The target was PhnB, a putative glyoxalase superfamily protein from Alphaproteobacteria. Its binding site spread across several loops, short stretches of strand and one face of a helix, and the binder was a nanobody of 125 residues.

Target sequence: MGTEIIPYLFYRDVPAALDWLRRVFGFQEESRHPTSGGGMHASMLLDGQRIMMGQGSDAWRMVAPSDETKATAGIFVYVPDVRAHHARAEAAGAEISQPLADHGYGLTYTVWDLDQHPWYFTQASD

Starting nanobody: QVQLVETGGGLVQAGGSLRLSCAASGRTLSQYYVAWFRQAPGTEREFVALINYIGDPKYADSVKGRFVISRDNDKNMAYLQMNSLKSEDTAIYYCGAQRGVSSNEYGRADKYSYWGQGTQVTVSS

The predicted pose of the binder on its target:
Amino acid sequence: MGTEIIPYLFYRDVPAALDWLRRVFGFQEESRHPTSGGGMHASMLLDGQRIMMGQGSDAWRMVAPSDETKATAGIFVYVPDVRAHHARAEAAGAEISQPLADHGYGLTYTVWDLDQHPWYFTQASD
Amino acid sequence: QVQLVETGGGLVQAGGSLRLSCAASGRTLSQYYVAWFRQAPGTEREFVALINYIGDPKYADSVKGRFVISRDNDKNMAYLQMNSLKSEDTAIYYCGAQRGVSSNEYGRADKYSYWGQGTQVTVSS
């Protein structure tokens, strides 16, 4: 058993975020579990790589990004075909924040998700 | 930043109808939940209706069957069709927006970050 690092993201409406991430980024739902406070904990896979999510708690300062609070972290993802991934996200109406461009380390675009988490999708250079 | 402006309020006789509009600018509403709240003098803002980003509505019990919320993302608009109006519907109506609101919180005004300035609806007997 090795160490695994899994991003845990906070969303305002977790069921809606699961649908959005499936439709726009191509994630597949792995599990969802109601929490005692009326929220939800869930996990999703993209090509076998896991993320987790939950509603969070204002009292514990675990909240989704906003225009006021900004985001303090992003998710960087290597994908085998970033042009196809970008086309999917664009067709779904996602907010592209930086257009697809080659930065030497790979062809990359950046995009905000449903709750303004920043995501970077990159196809590595050969 | 999204800016919201309500229109369509006015004076109407009981049993009548009005359609409220919520026009957005600055950003598209396409990823936003839009809600209508109302406030009568001496009361707190009361939830009326919500439409999520894919168009699924929720209503307060007091307006179910009489009010219809809708959205038109191409025009960057949301609407509240109010039918069979009663004197107790008299209030200032506000549209509010947020990128997401969980089902157990949609009635809480503090969960919406953007608000219009409101439009008065007055129902006379």

The site was rich in acidic loop residues, including D13, D67, E95 and D115. It also held the basic R12 and R23, the hydrophobic W20 and L114, and a glycine stretch, G37 to G39, beside Q55. Numbering is sequential along each chain and follows no antibody scheme.

All structures and effects on binding were computed, and none was measured. Each mutant was built on the best design so far, called the baseline, and compared with it. Its replacements were carried forward only if it became the new baseline.

The first mutant combined Y33L in CDR1 with S102H and E105D in CDR3. Y33 had rested against the target's D13 and hydrogen-bonded to it, S102 had shared a backbone hydrogen bond with target R12, and E105 had hydrogen-bonded to target Q55. The replacements were predicted to destabilize the complex greatly. No reliable binding mode emerged, so new contacts could not be assigned. Leucine lacks the tyrosine hydroxyl and aspartate is shorter than glutamate, so lost polar contacts may have contributed.

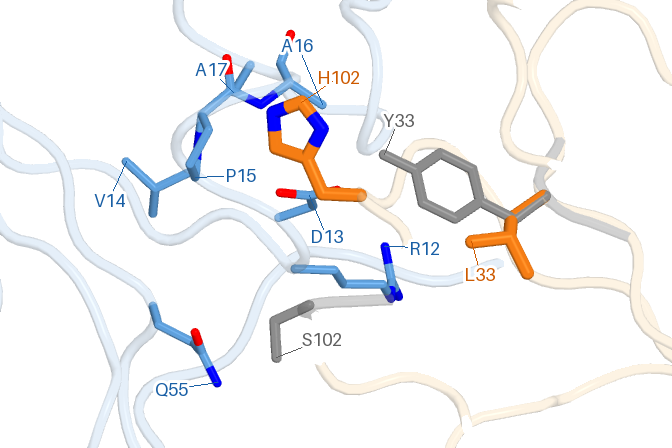
S102H and Y33L are overlaid on the baseline pose near target R12, D13 and Q55, with old side chains gray, new ones orange and target residues blue. The close-ups each come from a single predicted structure, whose polar contacts are dashed; only those that persist from model to model count as bonds in the text.

The next mutant carried R27N and N104Y. R27 in CDR1 had formed salt bridges with the target's D67 and E95, while N104 in CDR3 had only grazed its G37, G38 and Q55. The pair made predicted binding much weaker, and the nanobody's placement became uncertain. Removing a positive charge from among acidic partners was a plausible cause, although the tyrosine's effect could not be separated from it.

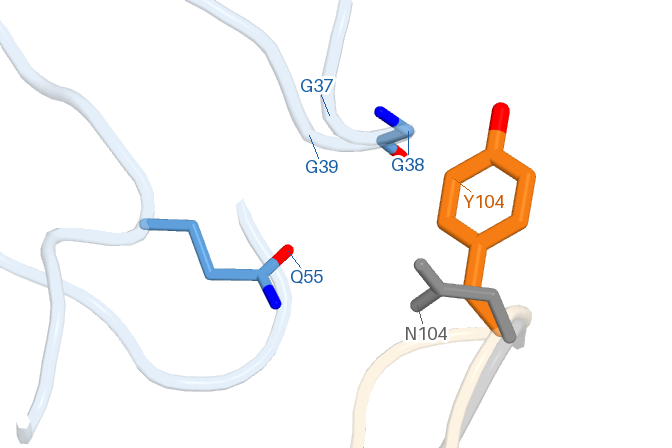
N104Y is overlaid on the baseline pose beside target G37, G38, G39 and Q55.

R27K and R99K exchanged arginine for lysine. R27 had paired with target D67 and E95. R99 in CDR3 had also paired with E95, hydrogen-bonded to the backbone of target L114 and lain against D115 and Q116. With these lysines, the binder's engagement was expected to be severely impaired. The model found no convincing pose. Charge alone was apparently insufficient at one or both positions, perhaps because lysine lacks arginine's reach and its flat array of hydrogen-bond donors.

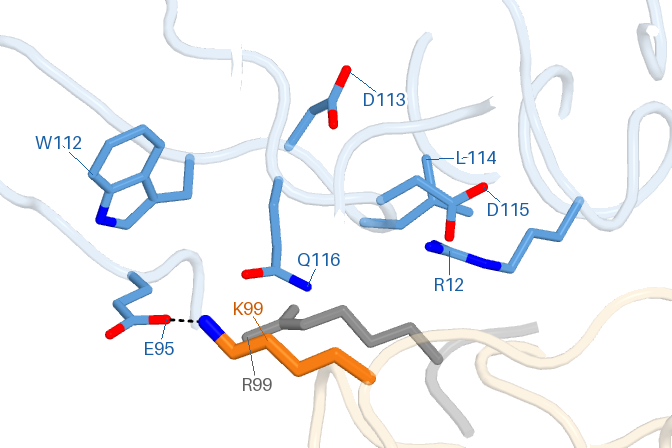
R99K is shown with target E95, D113, L114, D115 and Q116.

Y33F, S102T and K111R came next. Y33 had hydrogen-bonded to target D13, the S102 backbone had bonded to target R12, and K111 in CDR3 had brushed target D58. Following these replacements, the modelled complex was far less stable, with no dependable contacts to inspect. Even conservative changes alter chemistry: phenylalanine cannot donate the hydrogen bond to D13, and threonine adds a branch close to the backbone. Either might have mattered.

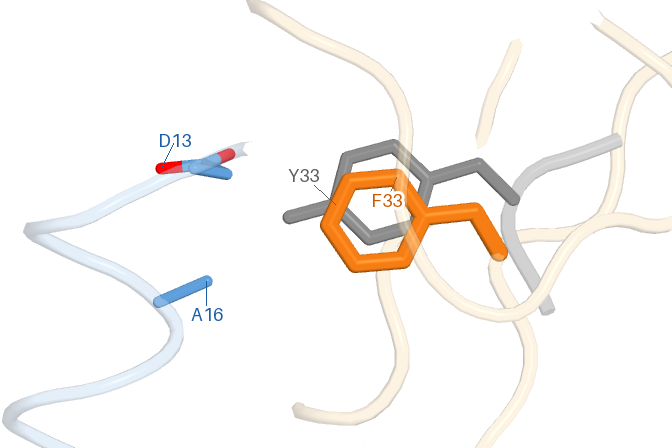
Y33F is shown beside target D13 and A16.

Another mutant joined Y53S to R99F. Y53 in CDR2 had packed against the target's W20 and L114, and R99 had held its E95 and the L114 backbone. The combination was computed to be highly unfavorable for binding and gave no trustworthy pose. Serine probably left the hydrophobic patch uncovered, while phenylalanine could supply none of arginine's polar interactions.

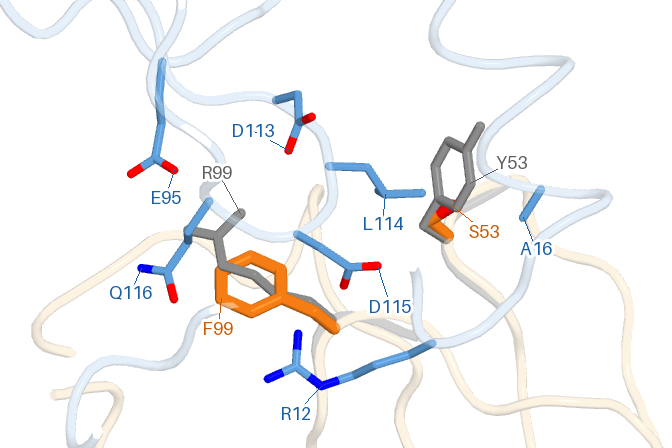
R99F and Y53S are superimposed on the baseline pose near target A16, E95, L114 and D115.

N104D, K111Y and Y114E all lay in CDR3. N104 had lightly touched the target's glycine stretch and K111 its D58, while the binder's Y114 had hydrogen-bonded to target D67. According to the model, this set likely diminished binding sharply. The new contacts were unresolved, but each replacement made the binder more negative, which may have suited this acidic site poorly.

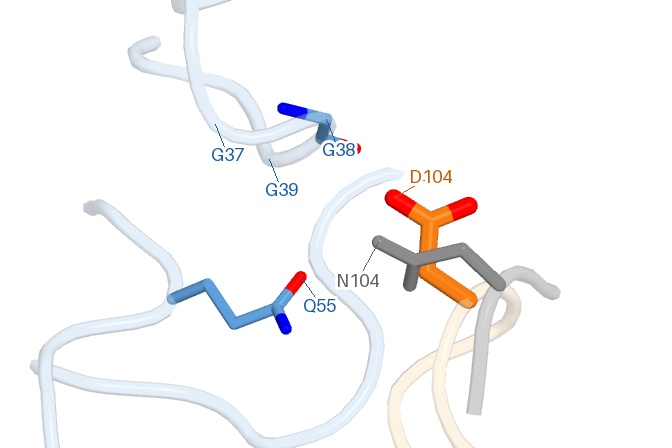
N104D is placed on the baseline pose next to target G37, G38, G39 and Q55.

V101N and S102G changed neighbors in CDR3. V101 had skimmed target R12 and D13, next to the backbone bond between S102 and R12. The predicted outcome was a strongly destabilized complex, without a well-defined pose. Glycine can still form a backbone hydrogen bond, but its flexibility, together with the loss of a branched valine, may have loosened the loop.

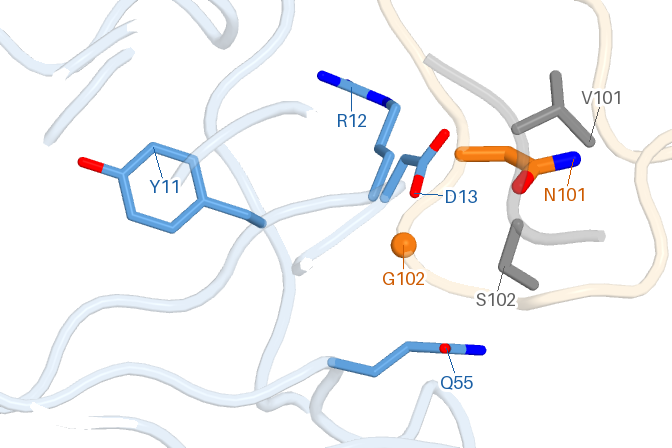
S102G and V101N are overlaid on the baseline pose near target Y11, R12, D13 and Q55.

S102A and N104F were then paired, again altering the serine whose backbone met target R12 and the asparagine at the edge of target G37, G38 and Q55. They made predicted binding stronger, and this mutant became the baseline. A102 kept the backbone hydrogen bond, which needed no serine hydroxyl, and F104 settled against target G38, G39 and Q55. Glycines leave the backbone exposed for a flat ring to cover, so this packing was a likely source of the gain, though neither replacement was tested alone. The similar tyrosine had fared badly at position 104, but it carried an extra hydroxyl and had come with the loss of R27.

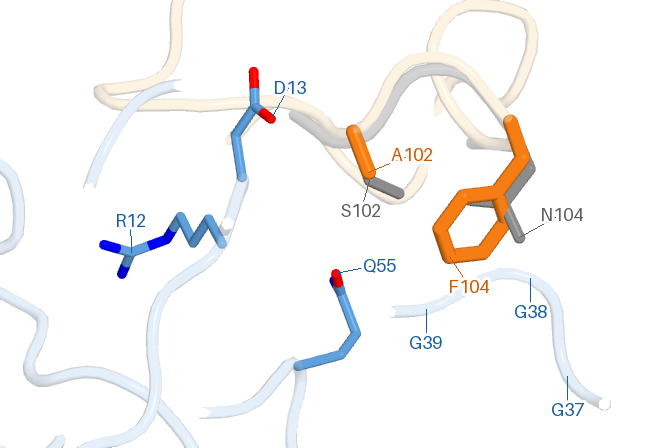
N104F and S102A are shown with target R12, G38, G39 and Q55.

The following mutant carried R27Q and Y53W. In the new baseline, R27 had formed a salt bridge with target D67, and Y53 had rested on target W20 and L114. Once the binder took on this pair, its predicted engagement was badly impaired, and it could not be placed with confidence. Glutamine removed the charge facing D67, and tryptophan may have been too bulky for the space that tyrosine filled.

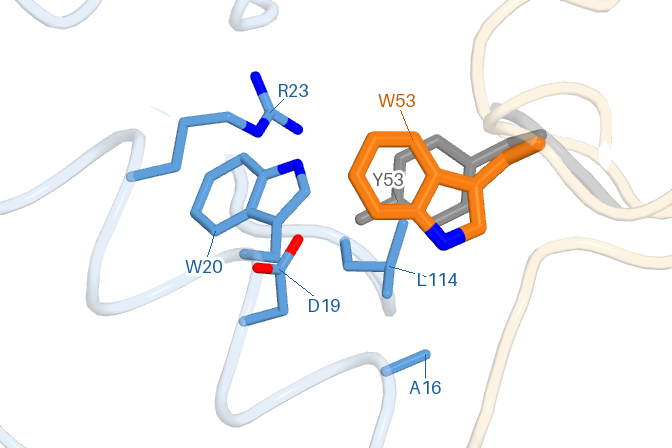
Y53W is superimposed on the baseline pose among target D19, W20, R23 and L114.

G100Y and A102Y put aromatic rings into CDR3. G100 had made glancing contact with target R12, D13 and D115, and A102 had bonded to R12 backbone to backbone. After these replacements, the computed complex was much less stable and its geometry was unclear. This part of the loop ran close to the target, so crowding was a reasonable explanation.

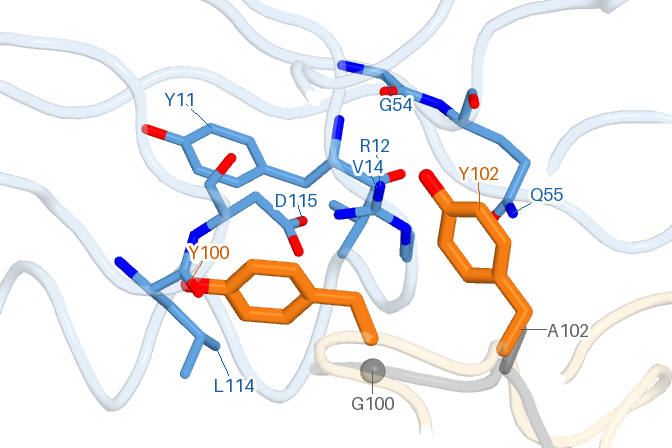
A102Y and G100Y are overlaid on the baseline pose near target R12, Q55, L114 and D115.

K58D was combined with A102R. K58 in CDR2 had no lasting contact with the target, whereas A102 had its backbone bond to target R12. The pair was predicted to be very unfavorable for binding, and no credible pose resulted. A long, positive side chain near R12 could have caused both crowding and repulsion, although an indirect effect of the charge reversal at position 58 remained possible.

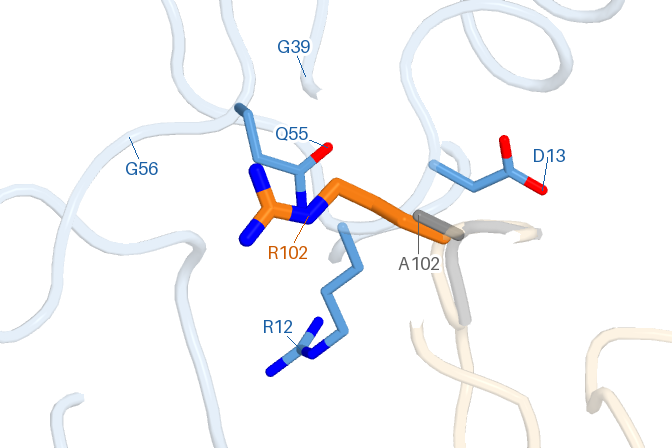
A102R is placed on the baseline pose beside target R12, D13, G39 and Q55.

S30R and Q31F altered CDR1. S30 had lacked a steady partner, and Q31 had only skirted the target's W20, G93 to E95, D113 and L114. From what the model showed, the pair likely enhanced binding, and both replacements entered the baseline. R30 hydrogen-bonded to the backbone of target G93, and F31 lay against target E95. Arginine's length and phenylalanine's broad face appeared to firm up a loose edge of the interface, though their separate shares were unknown.

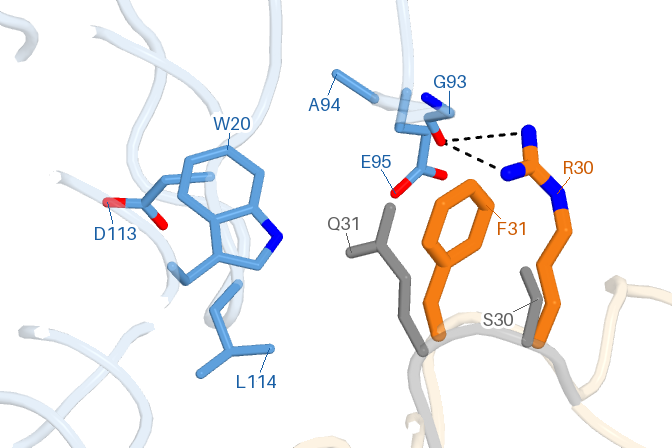
Q31F and S30R are shown with target W20, G93, A94 and E95.

G100S and Y106R were tried in CDR3. G100 had grazed target R12 and D115, and Y106 had made no consistent contact. Together they were predicted to destabilize the complex, so the baseline stood. S100 packed against target L114 and hydrogen-bonded to D115, while R106 found no steady partner. These contacts did not explain the decline.

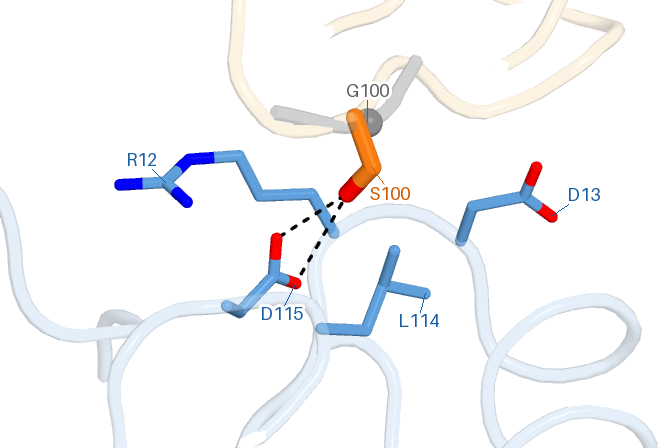
G100S is shown among target R12, D13, L114 and D115.

Another mutant combined G100S with I54R in CDR2 and A109P in CDR3. G100 had lightly touched target R12 and D115, and neither I54 nor A109 had engaged the target steadily. This set made modelled binding stronger, and all three replacements were carried forward. S100 again met target L114 and D115. R54 formed a salt bridge with D19 on the target's helix and packed against R23, despite their like charges. P109 made no steady contact, and the backbone bond between A102 and target R12 was lost.

The new salt bridge was a plausible contributor, and proline may have stiffened CDR3. Because S100 made the same contacts in a worse mutant and a better one, the accompanying replacements probably decided the difference.

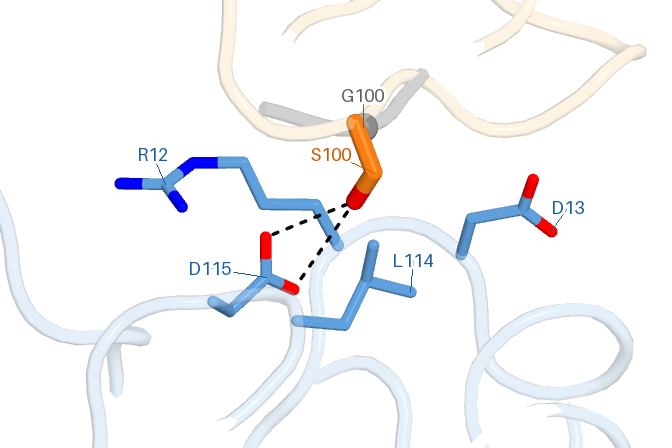
G100S is shown in this mutant beside target R12, D13, L114 and D115.

R27Y and R99Q followed. R27 had paired with target D67, while R99 had paired with target E95, hydrogen-bonded to the backbone of D113 and L114, and leaned on Q116. With this pair in the binder, engagement was expected to be heavily impaired. No reliable pose remained, suggesting that the contacts gained elsewhere could not make up for losing both arginines.

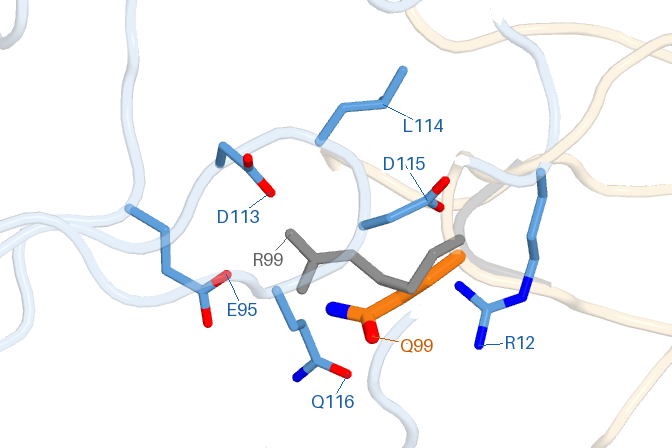
R99Q is overlaid on the baseline pose near target E95, D113, L114 and Q116.

F31N, F104P and K111E were introduced together. F31 had covered target A94 and E95, F104 had covered target G38, G39 and Q55, and K111 had just reached target D58. Following these changes, the predicted complex was far less stable, and its arrangement was uncertain. Losing both rings probably cost packing, although proline could also have bent the loop and glutamate could have been repelled by D58.

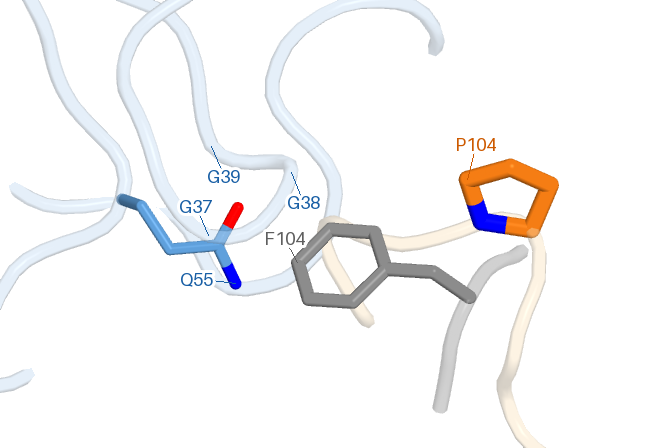
F104P is superimposed on the baseline pose beside target G37, G38, G39 and Q55.

The best design overall carried S30R, Q31F, I54R, G100S, S102A, N104F and A109P. It was predicted to bind far better than the starting nanobody, although confidence in its modelled interface was only moderate.

Final nanobody: QVQLVETGGGLVQAGGSLRLSCAASGRTLRFYYVAWFRQAPGTEREFVALINYRGDPKYADSVKGRFVISRDNDKNMAYLQMNSLKSEDTAIYYCGAQRSVASFEYGRPDKYSYWGQGTQVTVSS

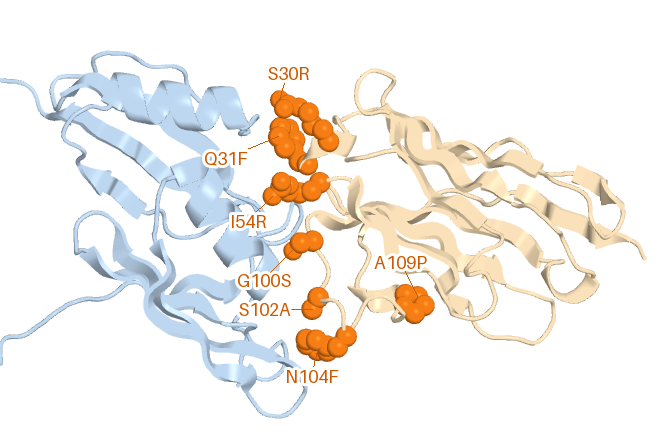
The whole final complex is shown with the target pale blue, the binder pale orange and the side chains that differ from the start as orange spheres.

Taken together, the predictions favored a binder that met this target's acidic residues with arginine: R27 at target D67, R99 at E95 and the nearby backbone, and R54 at D19, with R30 reaching the G93 backbone. They favored aromatic rings for packing, with Y53 on target W20 and L114, F31 on A94 and E95, and F104 on the glycine stretch and Q55. The binder's Y33 and Y114 supplied hydrogen bonds to target D13 and D67, and its Q98 rested on R12. Where CDR3 ran close to the target, the preferred side chains were small, serine at position 100 and alanine at 102.

The predictions argued against replacing R27 and R99, even with lysine, and against changing Y33 or Y53, putting bulk at positions 100 and 102, or adding negative charge to the binder. Since every mutant held several replacements, these preferences were inferred from combinations and remained less certain for any single position.